# Mutating a minibinder against a putative bacterial pre-16S rRNA nuclease

Target sequence: MQEQPRILALDVGTKTIGVAVSDPLGITAQAVETIRRQSVTQDLAQLQRLVQLYNPERFVVGYPLSMSGAPGPQAQFVETFVEHLRGLELPIDYIDERLTTKQAATALIATGMRRDKRKAVIDQQAAVLILQSYLDRRSRRQAAPDAHQEP

Starting binder: DEEEANRVIAFILALRLVRKFKRMSPKKRRAYKRYLEREVRKMKGGKGYYLRILLRLMRRVDARR

Predicted structure:
Amino acid sequence: MQEQPRILALDVGTKTIGVAVSDPLGITAQAVETIRRQSVTQDLAQLQRLVQLYNPERFVVGYPLSMSGAPGPQAQFVETFVEHLRGLELPIDYIDERLTTKQAATALIATGMRRDKRKAVIDQQAAVLILQSYLDRRSRRQAAPDAHQEP
Amino acid sequence: DEEEANRVIAFILALRLVRKFKRMSPKKRRAYKRYLEREVRKMKGGKGYYLRILLRLMRRVDARR
Repeated sequence: MQEQPRILALDVGTKTIGVAVSDPLGITAQAVETIRRQSVTQDLAQLQRLVQLYNPERFVVGYPLSMSGAPGPQAQFVETFVEHLRGLELPIDYIDERLTTKQAATALIATGMRRDKRKAVIDQQAAVLILQSYLDRRSRRQAAPDAHQEP
Repeated sequence: DEEEANRVIAFILALRLVRKFKRMSPKKRRAYKRYLEREVRKMKGGKGYYLRILLRLMRRVDARR
């Protein structure tokens, strides 16, 4: 079975960066680690270590949009970090975080989980959810691209 | 508690992946199942919970026919 180039997904927060990686076959997203943020230089060194370990073809970064579709309150924060991330010289794609979060929340509501627990679970798995959404969208575009589909 | 949360997310993700697994050729499904088996063996305790759910799903897809 032919191995695929890896993808690293990032959930960039003020205190942490959640990291997920695609499996070698490009099918599922898997959690890697949570980087506790220190400084931009130290954060990038940790990400460079992960780049050397996984040799990814690209980064995928969750982009915080408001429910209206405009950039959310944390968008500038994420964009500022991404400008530093470009120094690692890999392509960077954004993924709309709203759809990923809504899908996860809806499923967790169906299990009867309390609201504070749902938020904690989603926050813990954000990078995995972001990457899985990206991989799923890529699969749909390869199988049957549809001009109606809005990312 | 963290473990319970990870199980719920893993189950939700696995359900979303059923269609992908069914679309794989039998050869691809066998190869991916072997990959999952290797990764689960590398893991200690509960760290491989998501991979174990995926492996169980792959086995059910194979066993249907």

The binder's first helix lay along a helical face of the target that included Leu108, Val121, Gln125 and Asp136. Its second helix met the target's Asp23–Thr28 loop, which the third also touched.

All structures and binding effects here were computed, and none was measured. Each mutant was compared with the parent sequence, meaning the best design up to that point.

## F21M/Y35F

Binder Phe21 grazed target Ile27, while Tyr35 packed against target Asp23 and Pro24. In the F21M/Y35F variant, the predicted hold on the target was far weaker. No reliable pose emerged, and neither mutation could be blamed alone.

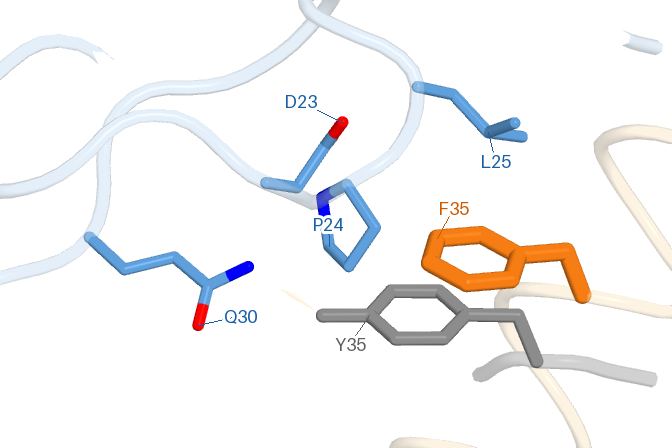
Y35F near target Asp23, Pro24 and Gln30, with the old side chain gray, the new one orange and target residues blue. In every panel, a dashed line is a polar contact in that particular model; the discussion ignores those that don't recur across predictions.

## K28P

Lys28, in the second helix, rested against target Met1. For mutant K28P, computed binding was diminished. The model could not place the binder confidently, perhaps because proline disturbed that helix.

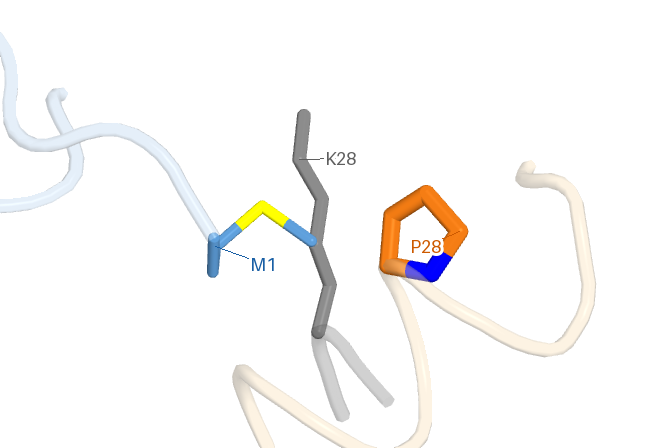
K28P near target Met1.

## L17P/K28L/E39R

Leu17 touched target Thr28, Lys28 touched target Met1, and Glu39 had no steady partner. With L17P/K28L/E39R, the binder was predicted to bind more avidly, and this became the parent sequence. Pro17 reached target Ile27 as well as Thr28, Leu28 only brushed the target, and Arg39 hydrogen-bonded to target Gln30. These gains may have outweighed the loss of binder Lys20's polar contacts, though no mutation was tested alone.

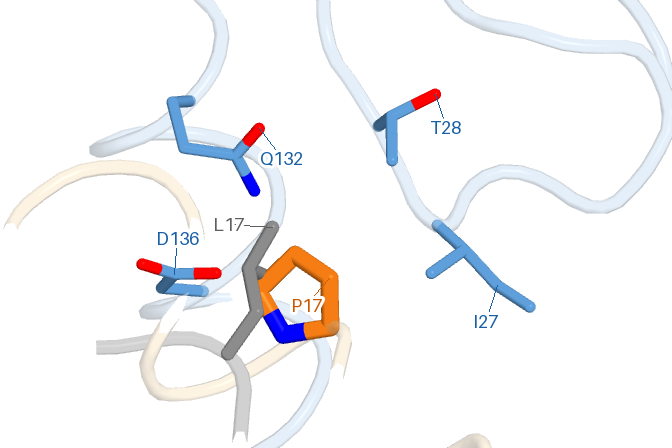
L17P near target Ile27, Thr28 and Gln132.

## A5L

Ala5, early in the first helix, sat against target Met113 and Val121. According to the prediction, A5L made the binder worse at holding the target. Leucine added contacts with target Leu108 and Lys117, but probably crowded a tight spot.

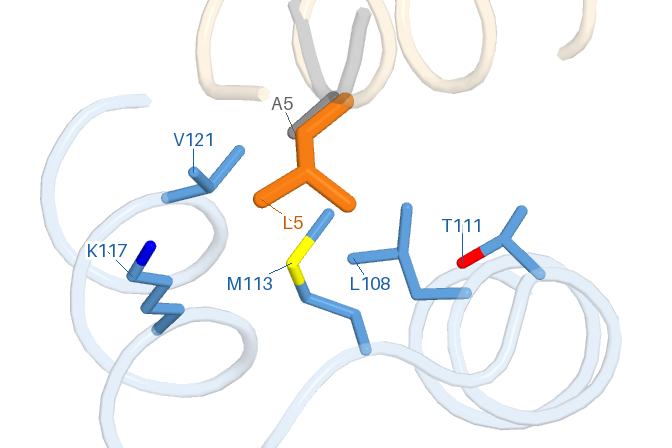
A5L among target Leu108, Met113, Lys117 and Val121.

## R16L

Arg16 lay against target Asp136 and close to the like-charged Arg140. With R16L included, the binder was expected to fall far short of the parent sequence. It had no dependable pose, suggesting that a positive, polar group beside Asp136 mattered more than any repulsion.

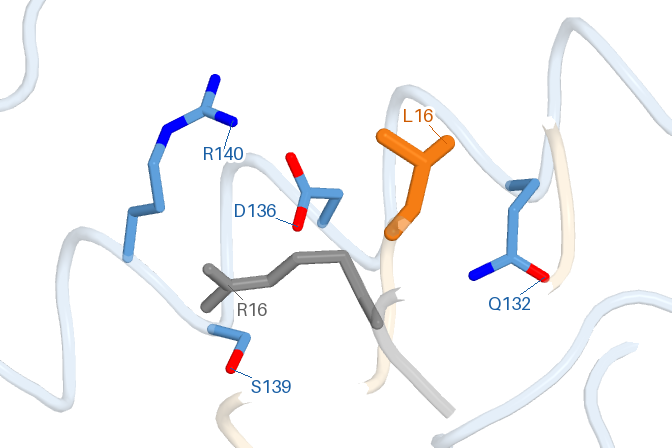
R16L near target Asp136 and Arg140.

## V8F/Y35W

Val8 packed on target Ala107 and Leu108. Tyr35 touched target Met1, Asp23 and Pro24 and hydrogen-bonded to Gln30. Versus the parent sequence, V8F/Y35W bound far worse in the model. No convincing complex formed, and either larger ring might have been too bulky.

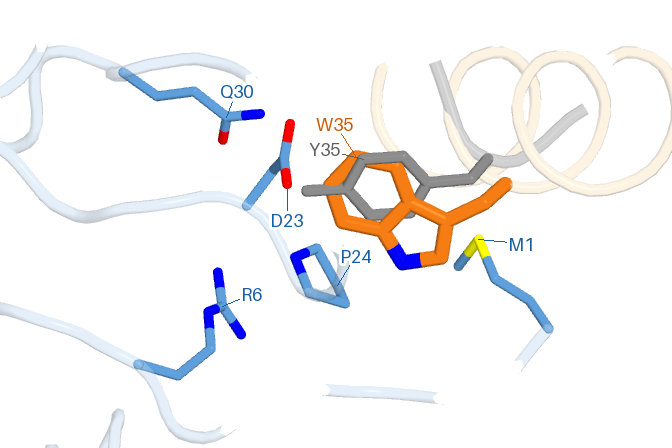
Y35W near target Met1, Asp23, Pro24 and Gln30.

## R39Q

Arg39 packed against target Gln30 and hydrogen-bonded to it. In the R39Q variant, the predicted hold was essentially unchanged, and arginine stayed. Glutamine hardly reached Gln30, so that bond seemed dispensable.

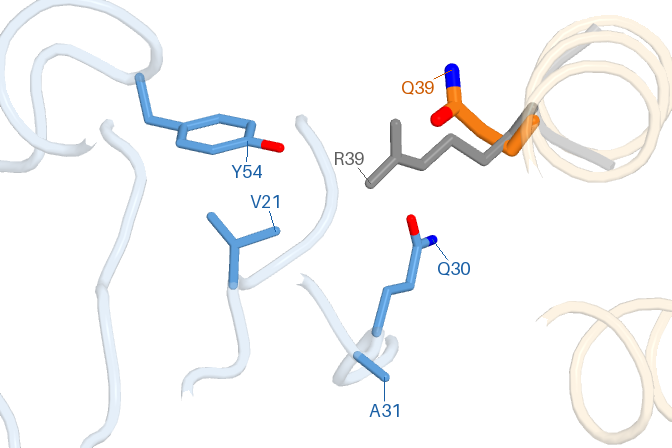
R39Q near target Gln30 and Ala31.

## K20R

Lys20 leaned on target Ile27. For mutant K20R, modelled binding was enhanced, making it the new parent sequence. Arginine kept that contact and hydrogen-bonded to target Ser139 and the backbone of Gly26. Its broad guanidinium group likely bridged loop and helix in a way lysine had not.

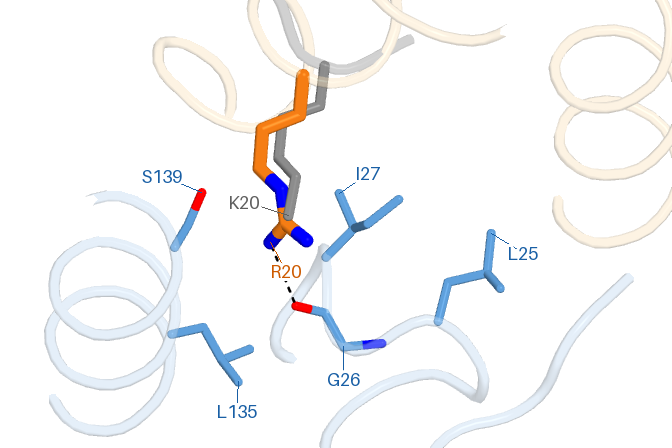
K20R near target Gly26, Ile27 and Ser139.

## R23N/Y35I/M43D

Arg23 skimmed target Ser139, Tyr35 held the target's loop and Gln30, and Met43 made no lasting contact. With R23N/Y35I/M43D, the binder was predicted to bind far less avidly, and its placement was uncertain. Losing Tyr35, the best connected of the three, was the likeliest cause.

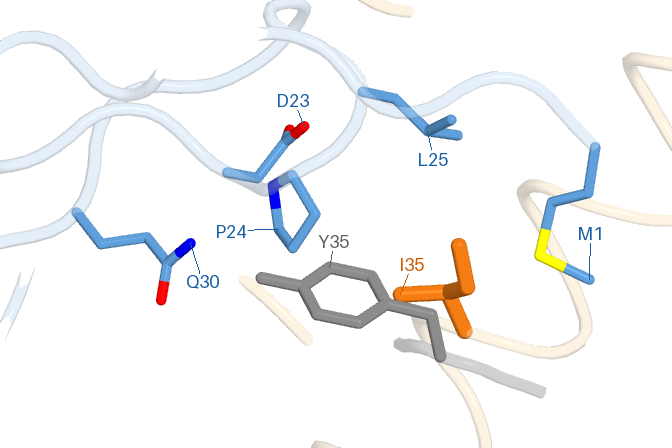
Y35I near target Asp23, Pro24 and Gln30.

## I9V/A31M/Y35F

Ile9 packed on target Ala104, Leu108 and Gln125, Ala31 grazed target Met1, and Tyr35 bonded to target Gln30. The prediction made I9V/A31M/Y35F much worse at holding the target. Met31 packed on Met1, but Val9 lost Ala104, and Phe35, lacking a hydroxyl, lost the hydrogen bond. Either loss could have contributed.

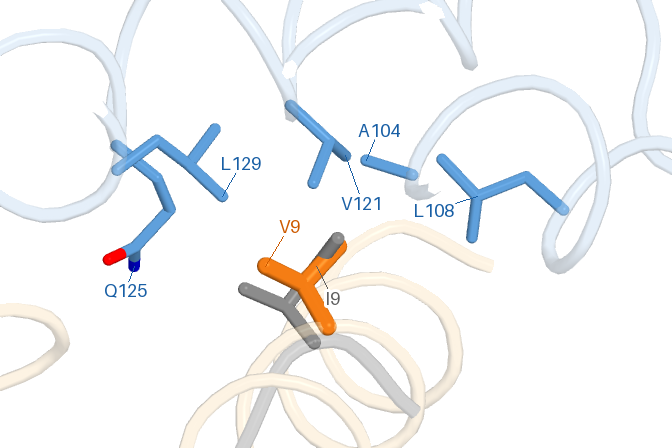
I9V near target Ala104, Leu108 and Gln125.

## Y50R

Tyr50, in the third helix, hydrogen-bonded to target Gln132. With Y50R included, predicted binding tracked the parent sequence closely, and tyrosine was kept. Arginine bonded to the backbone of target Ala29 and touched Val128, apparently an even trade.

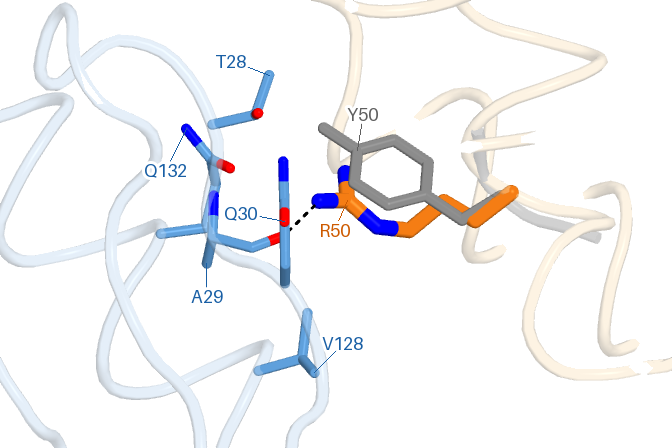
Y50R near target Ala29, Val128 and Gln132.

## R56M

Arg56, also in the third helix, had no steady target partner. Versus the parent sequence, R56M was computed to bind about equally well and was not adopted. Methionine likewise stayed clear of the target, which probably explained the tie.

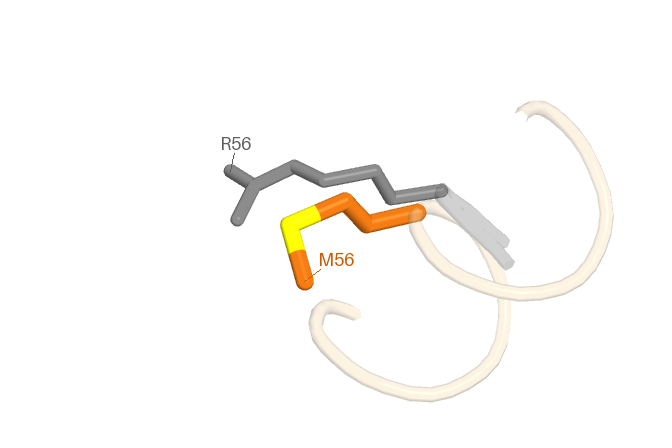
R56M, with no target residue close enough to draw.

## A5I/A31I

Ala5 touched target Met113 and Val121, and Ala31 just reached target Met1. In the A5I/A31I variant, the modelled hold was far weaker. Ile5 added target Leu108 and Ile31 packed on Met1, while binder Ile9 shifted from target Ala104 to Val121. Crowding at position 5 would fit the A5L result, though A31I may have shared the blame.

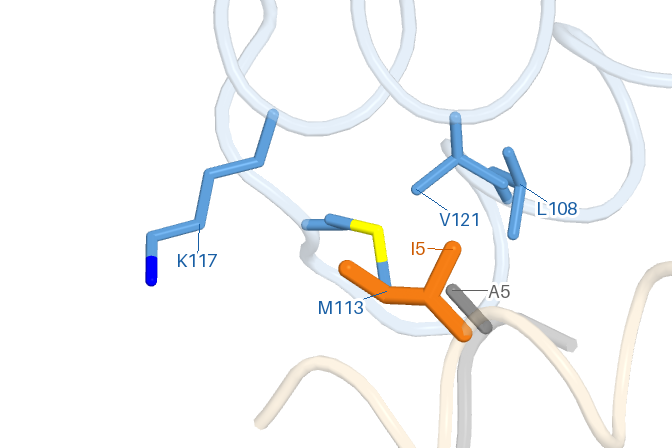
A5I near target Leu108, Met113 and Val121.

## P17L/Y50N

Pro17 packed on target Ile27, Thr28 and Gln132, and Tyr50 bonded to that same glutamine. For mutant P17L/Y50N, predicted binding was greatly diminished. Leu17 lost Ile27 and the short Asn50 found no partner. Together these losses plausibly loosened the interface, even though binder Arg16 gained a salt bridge to target Asp136.

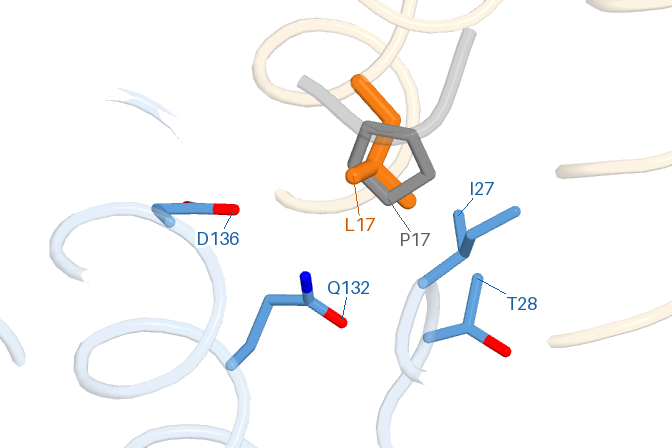
P17L near target Ile27, Thr28 and Gln132.

## E2S/I9Y/L13M

Glu2 brushed target Gln124. Ile9 packed on target Ala104, Leu108 and Gln125, and Leu13 on target Val128, Leu129 and Gln132. With E2S/I9Y/L13M, the binder was expected to bind much less avidly. Tyr9 touched more residues, but Met13 kept only Gln132 and Ser2 made no steady contact. The large ring may have disrupted neighboring packing.

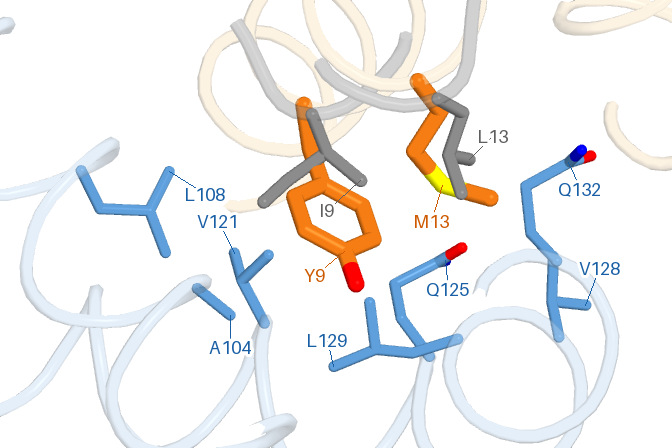
I9Y and L13M near target Leu108, Gln125, Val128, Leu129 and Gln132.

## E2D/R20E/R39Y

Glu2 grazed target Gln124, Arg20 linked target Gly26 and Ser139, and Arg39 bonded to target Gln30. According to the prediction, E2D/R20E/R39Y left the binder worse at holding the target. Asp2 gained a salt bridge to target Lys117, and Tyr39 merely packed on Gln30. Glu20 kept Ser139 but could not donate a hydrogen bond to Gly26, a likely cost given the K20R result.

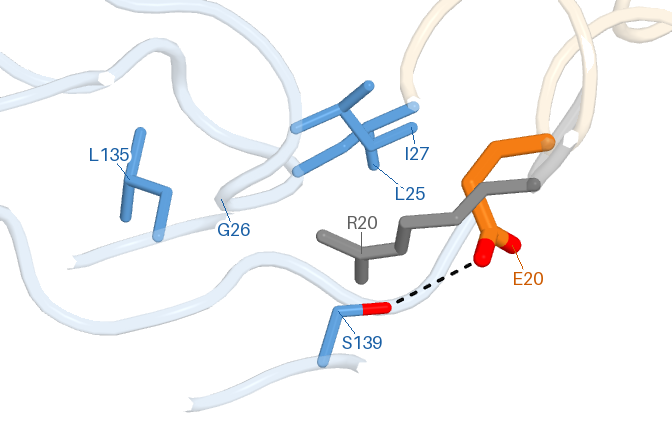
R20E near target Gly26, Ile27 and Ser139.

## Y35T

Tyr35 packed on target Met1, Asp23 and Pro24 and bonded to Gln30. With Y35T included, predicted binding fell far below that of the parent sequence, with no trustworthy pose. This single mutation showed that the position mattered, presumably because threonine offered neither the ring's surface nor its reach.

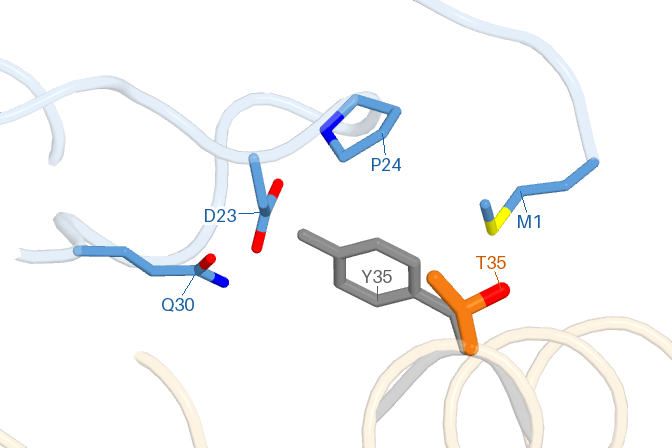
Y35T, laid onto the earlier design's pose, near target Met1, Asp23, Pro24 and Gln30.

## A5G/V18M

Ala5 sat against target Met113 and Val121, while Val18 had no steady target contact. Versus the parent sequence, A5G/V18M was predicted to bind better, and both mutations were carried forward. Gly5 only skimmed the target and Met18 stayed off it, but binder Glu2 and Asn6 gained hydrogen bonds to target Gln124. Removing the methyl group may have let the helix settle closer, although an indirect effect of Met18 remained possible.

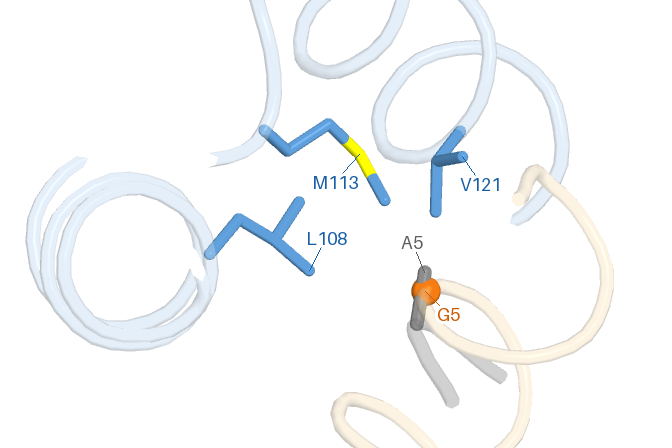
A5G near target Leu108, Met113 and Val121.

## I12E/L13K/R20Y

Ile12 packed on target Ala107, Leu13 on target Val128, Leu129 and Gln132, and Arg20 bonded to target Gly26. In the I12E/L13K/R20Y variant, the computed hold was far weaker. The pose shifted, Glu12 and Lys13 lost contact, and Tyr20 bonded to target Ser139 instead of Gly26. Putting charges against a largely nonpolar surface was probably costly.

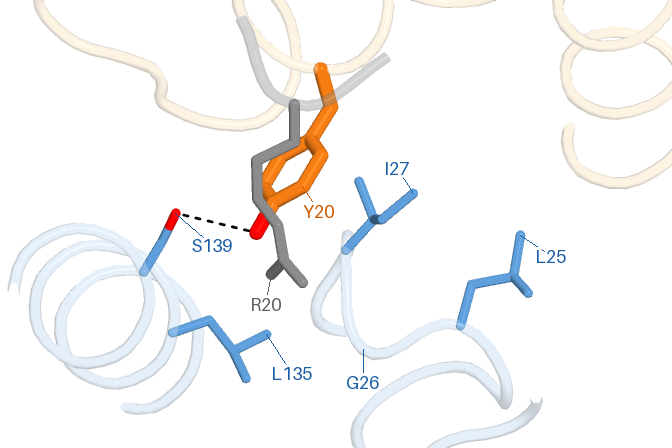
R20Y near target Gly26, Ile27 and Ser139.

## The best design

The best design carried A5G/L17P/V18M/K20R/K28L/E39R. It was predicted to bind far better than the starting binder, with a confidently modelled interface.

Final binder: DEEEGNRVIAFILALRPMRRFKRMSPKLRRAYKRYLERRVRKMKGGKGYYLRILLRLMRRVDARR

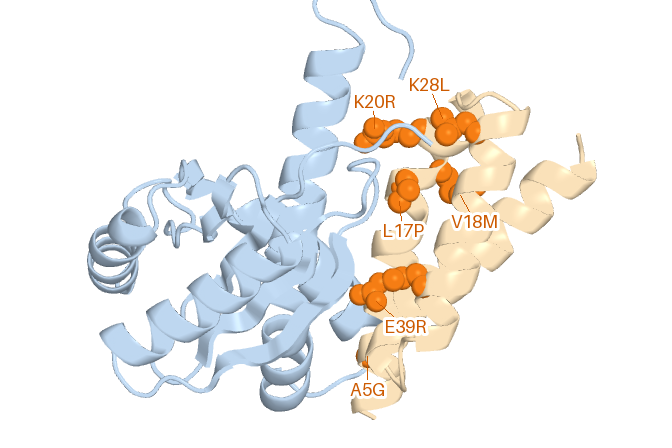
The final complex, with the target pale blue, the binder pale orange and side chains that differ from the start as orange spheres.

## What this target wants from a binder

On the target's helical face, the predictions favored aliphatic side chains at binder positions 8, 9, 12 and 13, against target Ala104, Ala107, Leu108, Val128 and Leu129. That evidence came from combined mutations. They also favored a very small residue at position 5, with Glu2 and Asn6 bonding to target Gln124 nearby.

The clearest preferences, each backed by a single mutation, were Arg16 beside target Asp136, Arg20 reaching target Gly26 and Ser139, and Tyr35 against target Asp23, Pro24 and Gln30. Pro17 and Tyr32 also contacted the target's loop, though Pro17 was never changed alone and Tyr32 was never varied. Position 39 tolerated glutamine, position 50 arginine and position 56 methionine.

The predictions argued against bulk at position 5, proline at 28 and replacing Tyr35. Less directly, they disfavored aromatic rings at 8 or 9 and charges at 12 and 13. Extra contacts alone did not guarantee better predicted binding.